Biochemist: The target is a bacterial ABM domain-containing protein, with this sequence: MITITAVIRAKPGHEATMRDALVAVAAHVAANEPETIGFFISQSETEPGLFTTYERFTDQAAMDRHNTSAPVATFFGIAKPILDGEVILVTSQEVSATLR

The starting design is a 91-residue minibinder: SKPLKLSEEQILEVLDAFTEAMVEAFHKNPEYTPEELLEDFIDMYRYMAPYIEDRAMKKKFIERAIERLEGKIDPDLVEEIYEALMEEMNQ

Modelled complex:
């Protein structure tokens, strides 16, 4: 199981655009990516431009298919112009999970 | 295990999706500068390069990006993007 954790900030005034772009990726994942077994997006309550993602893939190939998909490319094109600073992105091996 | 390698069709589809979104965002966001657009194309190339099999296919990626930008932004900026991507590929 491979995971991605990302921290993404939108420029002031672009928070809704970033949120909608992230939600569009999540909709594509839900409809088309059975090997992406978790795709979680959160918005900070105290900093509305701050988003985090947590993504769970069955293996490297599943992660690579997601990362090279047209919807993710569209997301990068939308997000890049409105980023506030660098994206923090960490790819990891999952060492524990508790799901209900 | 080896990284996933994209077919030519997949490379073109990804590039078209990225470029379409970037051009739209560039026209809609007055704060987004030509210099930032240039850097973001370099970033996209760096992101995609591990999934592209060889130099010939990397060159096709670059040439397709240029093809999609022609007529949509300033021609001088298109040339700057081309030169920057070719320089990045040659590193």
């Amino acid at each position: 199981m491979i995971t991605i954790t990302a921290v993404i900030r939108a420029k002031p005034g672009h928070e809704a655009t970033m949120r909608d772009a992230l939600v569009a990726v999540a909709a594509h994942v839900a409809a088309n990516e059975p090997e992406t077994i978790g795709f979680f997006i959160s918005q900070s309550e105290t900093e509305p431009g701050l988003f985090t993602t947590y993504e769970r893939f069955t293996d490297q190939a599943a992660m690579d298919r997601h990362n090279t998909s047209a919807p993710v490319a569209t997301f990068f094109g939308i997000a890049k112009p409105i980023l506030d600073g660098e994206v923090i992105l960490v790819t990891s091996q999952e060492v524990s999970a508790t799901l209900r | 295990s080896k990284p996933l390698k994209l077919s030519e069709e997949q490379i073109l589809e990804v590039l078209d999706a990225f470029t379409e979104a970037m051009v739209e965002a560039f026209h809609k966001n007055p704060e987004y500068t030509p210099e930032e657009l240039l850097e973001d194309f370099i970033d996209m190339y760096r992101y995609m390069a591990p999934y592209i099999e060889d130099r010939a296919m990397k060159k096709k990626f670059i040439e397709r990006a240029i093809e999609r930008l022609e007529g949509k932004i300033d021609p001088d900026l298109v040339e700057e993007i081309y030169e920057a991507l070719m320089e990045e590929m040659n590193q």

How does it sit on the target?

Structural biologist: All structures and binding effects here are computed, not measured. The binder lays two helices and its N-terminal loop against a mostly helical surface. In helix 1, Ala17, Phe18 and Ala21 cover the target's Ala70, Ala73, Thr74, Phe76 and Gly77. In helix 2, Asp40 and Asp43 meet target Lys80, while Tyr47 and Tyr51 hydrogen-bond to target Asn67 and Asp64, respectively. Leu4, in the binder's loop, rests against target Asp64 and Arg65.

Biochemist: With that as the parent sequence, what does Glu24Lys do?

Structural biologist: Computed binding goes down. Neither residue at this helix 1 position keeps a contact with the target, though binder Phe18 loses touch with target Ala73. The charge reversal may act indirectly.

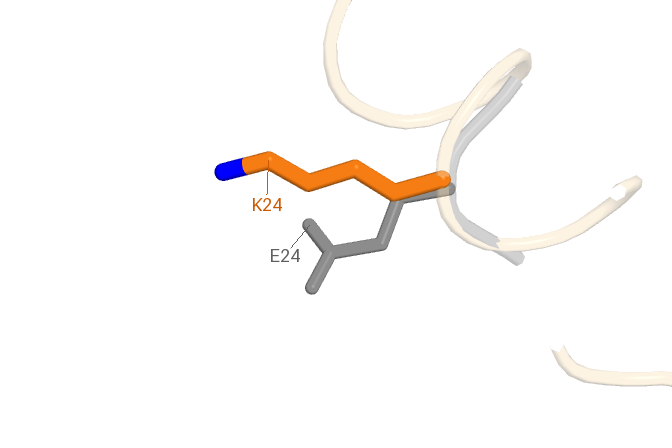
Glu24Lys, with the old side chain gray and the new one orange; target residues, blue in close-ups, are too distant to appear here. These views use one predicted model apiece and draw its polar contacts as dashes; the text counts only contacts that most of the models share.

Biochemist: What about Phe18Tyr?

Structural biologist: It is expected to hurt. The ring still lies against target Ala73 and Phe76 but leaves Gly77, and a new hydrogen bond from binder Ser1 to target Gln60 does not compensate. In this parent, the added hydroxyl may shift the ring unfavorably.

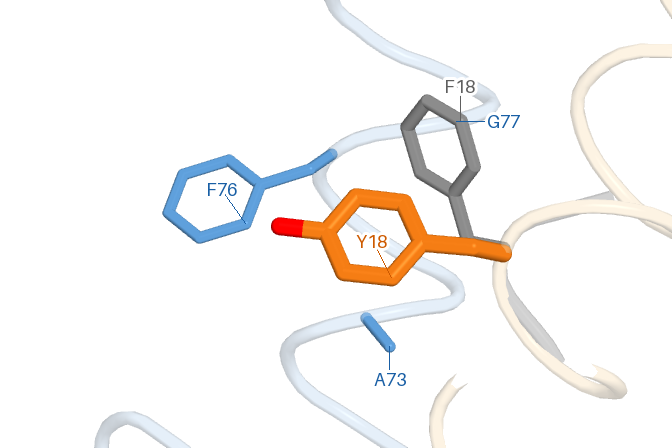
Phe18Tyr beside target Ala73, Phe76 and Gly77.

Biochemist: And Ala17Leu + Phe18Asp?

Structural biologist: Computed binding drops sharply, and the mutant cannot be placed reliably on the target. Aspartate brings charge to a nonpolar patch, while leucine adds bulk where alanine met target Ala70. Either or both could be responsible.

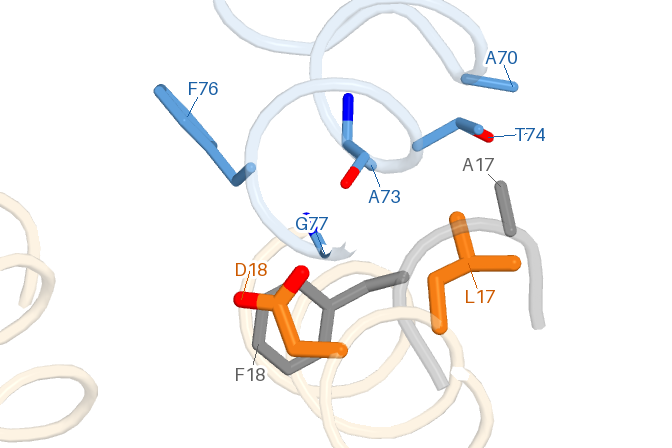
Ala17Leu + Phe18Asp with target Ala70, Ala73, Thr74, Phe76 and Gly77.

Biochemist: How does Tyr51Leu fare in helix 2?

Structural biologist: It is predicted to destabilize the complex severely. Tyrosine lay against target Asp64 and Thr68 and hydrogen-bonded to the aspartate; with leucine, no dependable arrangement emerges. A branched aliphatic group may suit this polar surface less well than a flat ring.

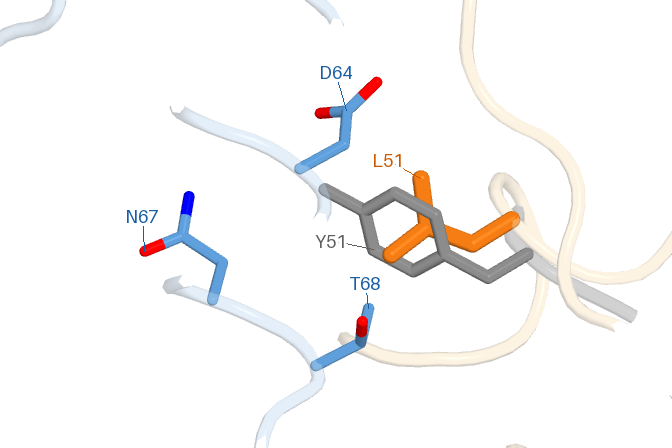
Tyr51Leu near target Asp64, Asn67 and Thr68.

Biochemist: What happens with Glu13Val + Tyr51Leu?

Structural biologist: It is far inferior to the parent sequence by the score. In helix 1, Val13 gives up glutamate's contact with target Ala70, and Leu51 retains only target Asp64. Some contacts form elsewhere, but binder Leu4 loses its backbone hydrogen bond, and Phe18 and Ala21 leave target Gly77. Tyr51Leu was already costly alone, so valine's share is unclear.

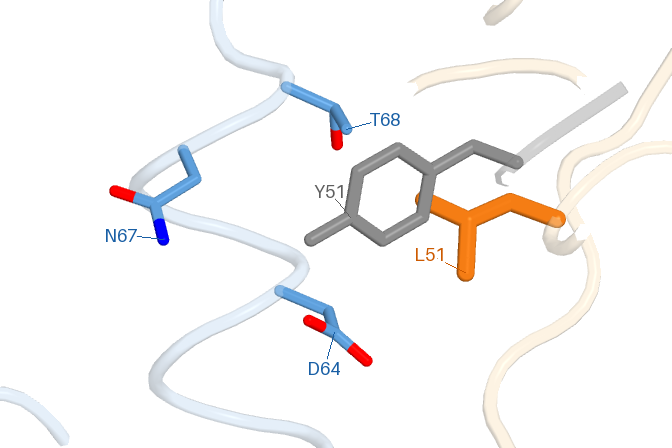
Tyr51Leu in the double mutant, with target Asp64, Asn67 and Thr68.

Biochemist: And Glu36Leu?

Structural biologist: It is expected to hurt badly, and the binder's placement becomes uncertain. This helix 2 glutamate only grazes target Lys11. Losing a charge attraction or exposing a greasy side chain might matter, but so faint a contact hardly explains the result.

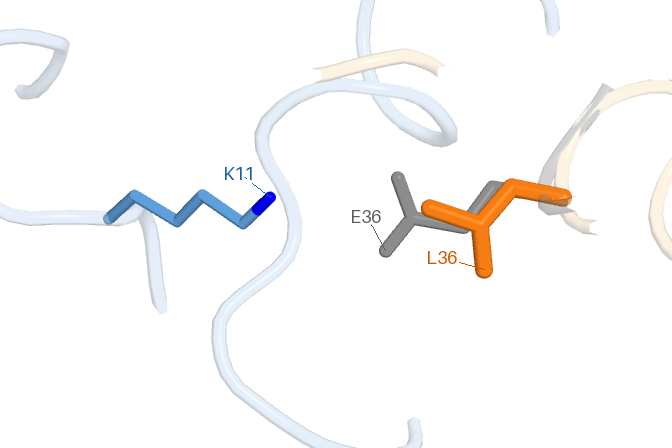
Glu36Leu near target Lys11.

Biochemist: What does Asp40Trp do?

Structural biologist: Computed binding falls steeply. Tryptophan keeps the contact with target Lys80 and adds Pro81, whose backbone gains a hydrogen bond from binder Tyr32. However, binder Phe18 leaves target Gly77, and Tyr51 loses its hydrogen bond to target Asp64. The large ring may gain local contacts at the expense of the overall fit.

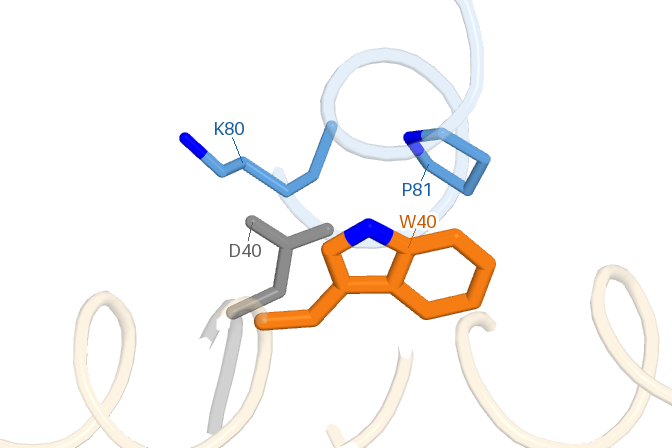
Asp40Trp with target Lys80 and Pro81.

Biochemist: Back in helix 1, how about Ala21Gln?

Structural biologist: It is predicted to destabilize the complex greatly, leaving no trustworthy binding geometry. Alanine's methyl group fits against target Thr74 and Gly77, where the helices probably approach too closely for a long polar side chain.

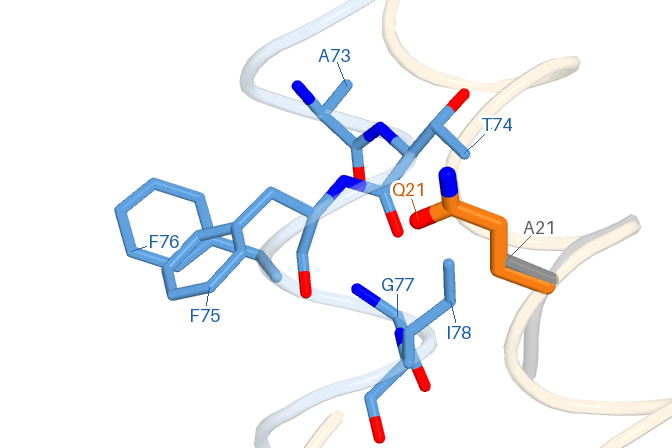
Ala21Gln overlaid on the parent's pose, with target Ala73, Thr74, Phe75, Phe76, Gly77 and Ile78.

Biochemist: And Leu4Ile, in the loop?

Structural biologist: Computed binding goes up, and this mutant becomes the parent sequence. Isoleucine keeps the backbone hydrogen bond to target Asp64 and the packing against Asp64 and Arg65, and it also reaches target Ala61. Branching nearer the backbone may fit this surface better or steady the loop.

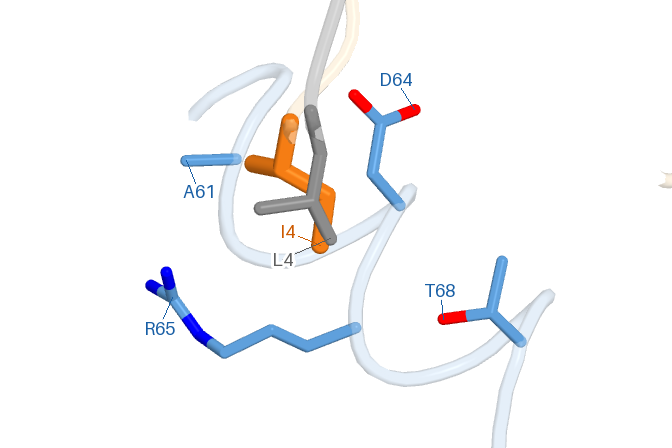
Leu4Ile with target Ala61, Asp64, Arg65 and Thr68.

Biochemist: What does Leu15Ala do on that background?

Structural biologist: It is expected to help, so it joins Leu4Ile in the parent sequence. Neither side chain at this helix 1 position has a lasting target contact, and binder Glu13 and Phe18 actually lose contacts with target Ala70 and Ala73, respectively. The binder's internal packing may adjust, but the interface contacts do not explain the gain.

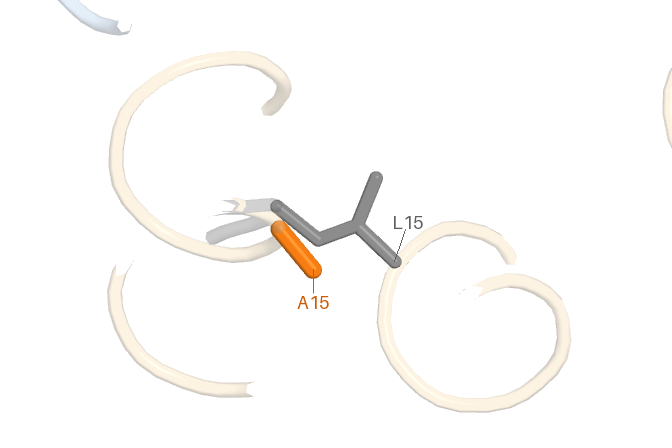
Leu15Ala, with no target residue near enough to draw.

Biochemist: How about Ala17Leu + Ala25Lys?

Structural biologist: That mutant is far inferior by the score, with no reliable docked structure. These helix 1 alanines faced target Ala70 and Pro81, respectively, and longer side chains may hold the helix away. Both mutants containing Ala17Leu fare poorly, but neither isolates it.

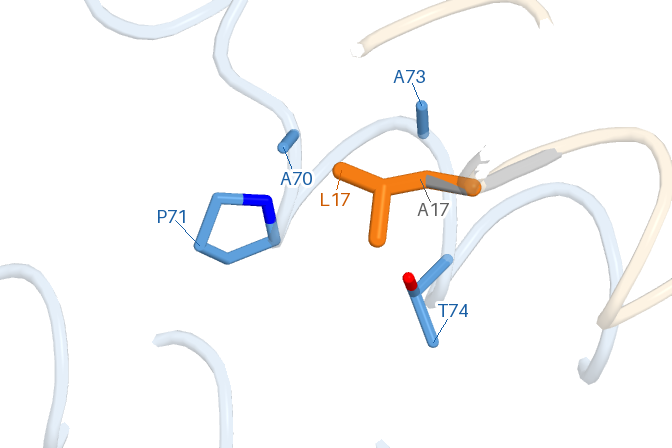
Ala17Leu overlaid on the parent's pose, with target Ala70, Pro71, Ala73 and Thr74.

Biochemist: What about Tyr51His?

Structural biologist: Computed binding is about level, and the parent keeps tyrosine. Histidine still lies against target Asp64 and Thr68, without the hydrogen bond. Taken with the leucine result, this suggests that a flat ring covering both residues matters more than that bond.

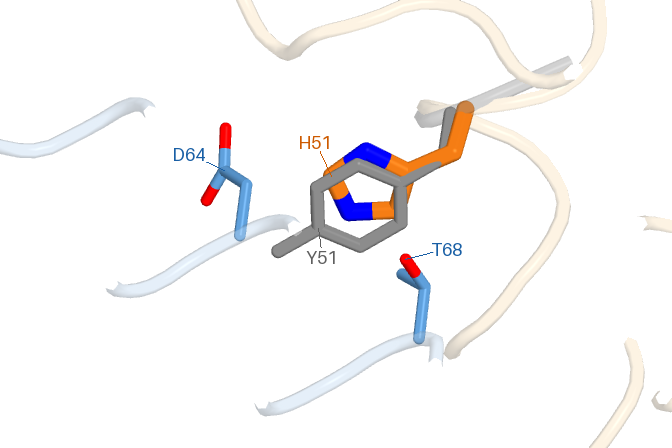
Tyr51His beside target Asp64 and Thr68.

Biochemist: And Pro3His?

Structural biologist: It is comparable by the score and is not carried forward. The loop proline only brushed target Gln60 and Asp64, whereas histidine hydrogen-bonds to both. Exposed hydrogen bonds compete with water, which may be why these bring no clear benefit.

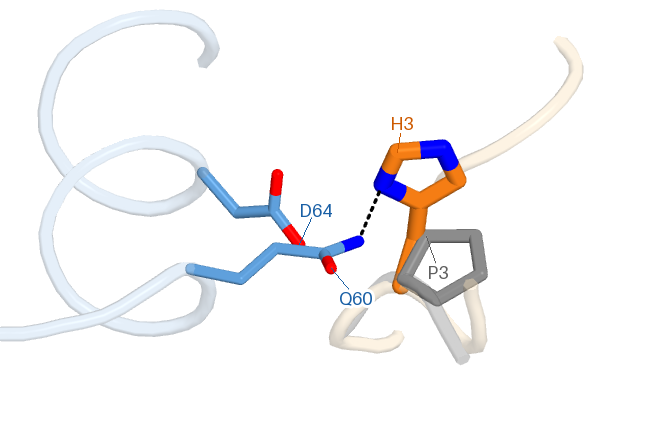
Pro3His with target Gln60 and Asp64.

Biochemist: What does Tyr47Phe change?

Structural biologist: It is expected to make little difference, so tyrosine stays. The hydrogen bond to the backbone of target Asn67 disappears, while the ring remains against Asn67 and Phe76. The hydroxyl appears dispensable.

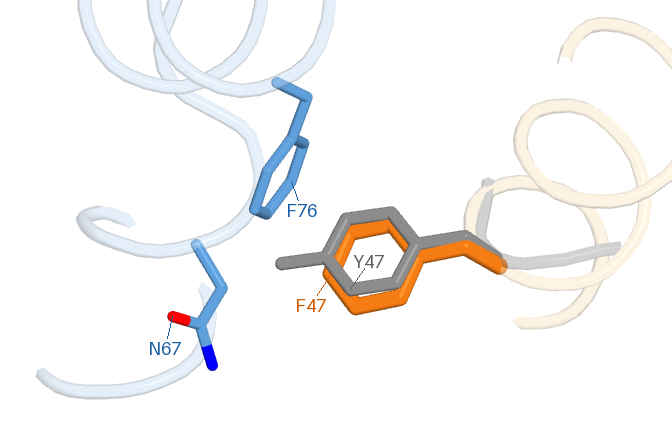
Tyr47Phe beside target Asn67 and Phe76.

Biochemist: How does Glu31Asp + Asp43Arg do?

Structural biologist: It is predicted to destabilize the complex strongly. Binder Asp43 formed a salt bridge with target Lys80, and arginine puts a positive charge beside that lysine instead. The loop substitution at 31 removes only glancing contacts with target Lys11 and His14. Binder Ile4 also loses its backbone hydrogen bond, and Phe18 leaves target Phe76 and Gly77. Repulsion is a plausible cause, though the pair cannot separate the two effects.

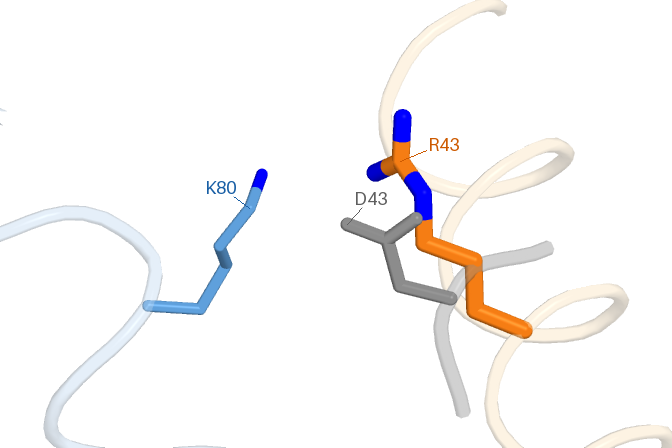
Asp43Arg beside target Lys80.

Biochemist: And Lys2Arg?

Structural biologist: Computed binding hardly moves, and lysine is retained. Both loop residues are positive and merely skim target Gln60 and Asp64, so the interface sees little change.

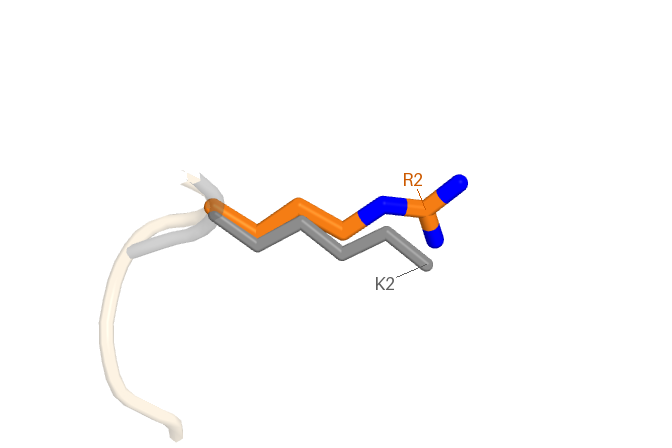
Lys2Arg, with no target residue within drawing range.

Biochemist: What does Phe18Tyr do in the current parent sequence?

Structural biologist: Here it is about equal by the score, and phenylalanine stays. The ring trades target Gly77 for Ala73 while keeping Phe76, and binder Ala25 leaves target Pro81. The same substitution was expected to hurt the starting design, so its cost seems to depend on the surrounding sequence.

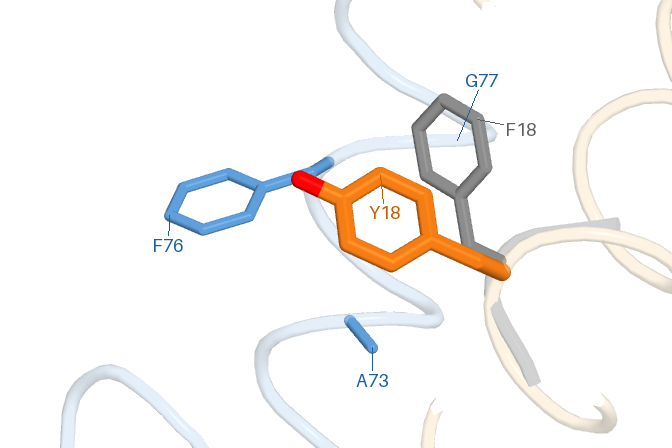
Phe18Tyr with target Ala73, Phe76 and Gly77.

Biochemist: How about Asp40Ser?

Structural biologist: Predicted stability is essentially unchanged, and the parent keeps aspartate. Serine still touches target Lys80 but cannot form the salt bridge that Asp40 makes in this parent. Binder Asp43 may supply enough negative charge there. Position 40 seems to tolerate losing its charge better than gaining tryptophan's bulk.

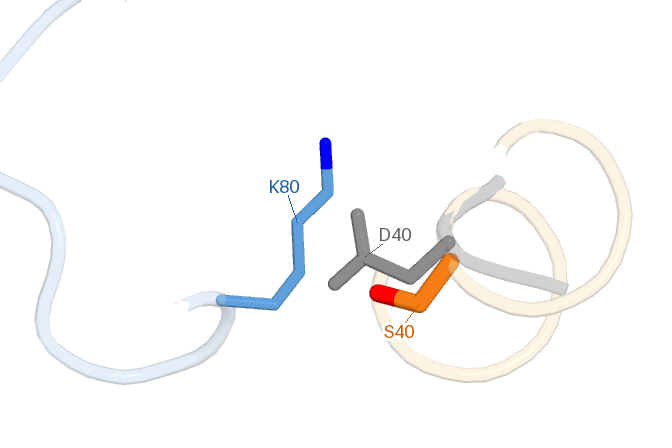
Asp40Ser next to target Lys80.

Biochemist: And Val14Ala + Met22Ser?

Structural biologist: The pair is predicted to stabilize the complex, and both are kept. Position 14 only skims the target before and after, while Ser22 has just a trace of methionine's contact with target Gly77. Binder Ala25 leaves target Pro81, but binder Ala17 gains target Thr74, and binder Phe18 and Met44 gain target Ala73. Trimming helix 1 may let it settle closer, though neither substitution can be credited alone.

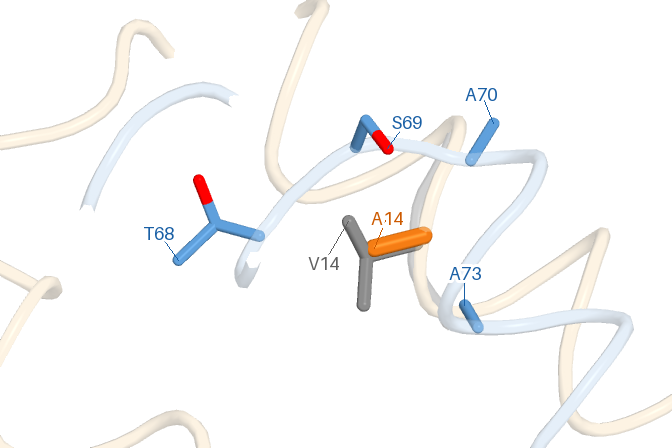
Val14Ala with target Thr68, Ser69, Ala70 and Ala73.

Biochemist: Which design comes out best overall?

Structural biologist: Leu4Ile + Val14Ala + Leu15Ala + Met22Ser is far superior to the start by the score, and its interface is predicted with confidence. Its sequence is: SKPIKLSEEQILEAADAFTEASVEAFHKNPEYTPEELLEDFIDMYRYMAPYIEDRAMKKKFIERAIERLEGKIDPDLVEEIYEALMEEMNQ

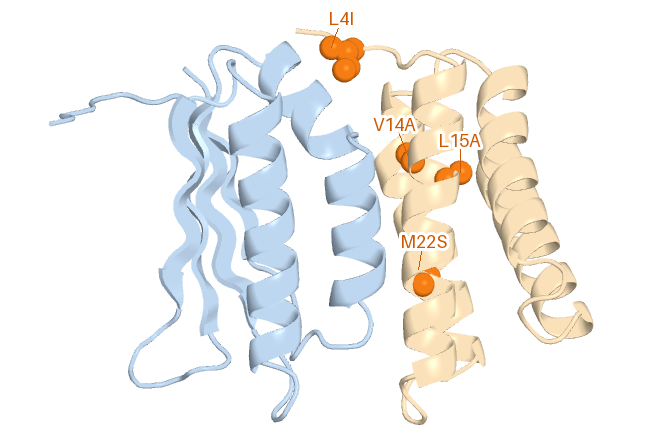
The whole final complex, with the target pale blue, the binder pale orange and side chains that differ from the start as orange spheres.

Biochemist: So what does this target want from a binder?

Structural biologist: The predictions favor a close-fitting helix over the target's small Ala70, Ala73, Thr74 and Gly77. That means alanines at binder positions 17 and 21, with phenylalanine at 18 reaching target Phe76. Smaller residues nearby are also favored: alanine at 15, and alanine at 14 together with serine at 22.

On binder helix 2, they favor rings at 47, against target Asn67 and Phe76, and at 51, against target Asp64 and Thr68; either tyrosine's hydrogen bond appears optional. Binder Met44 and Met48 add nonpolar packing. Target Lys80 is best met by an acidic residue at binder position 43 and a small one at 40. In the binder's loop, isoleucine is preferred at 4, covering target Ala61, Asp64 and Arg65 while its backbone bonds to Asp64.

The binder substitutions to avoid, by these predictions, are bulky ones at 21 or 40, leucine at 36 or 51, and lysine at 24. Larger residues at 17 and 25, negative charge at 18 and positive charge at 43 also look risky, although that evidence comes only from paired substitutions.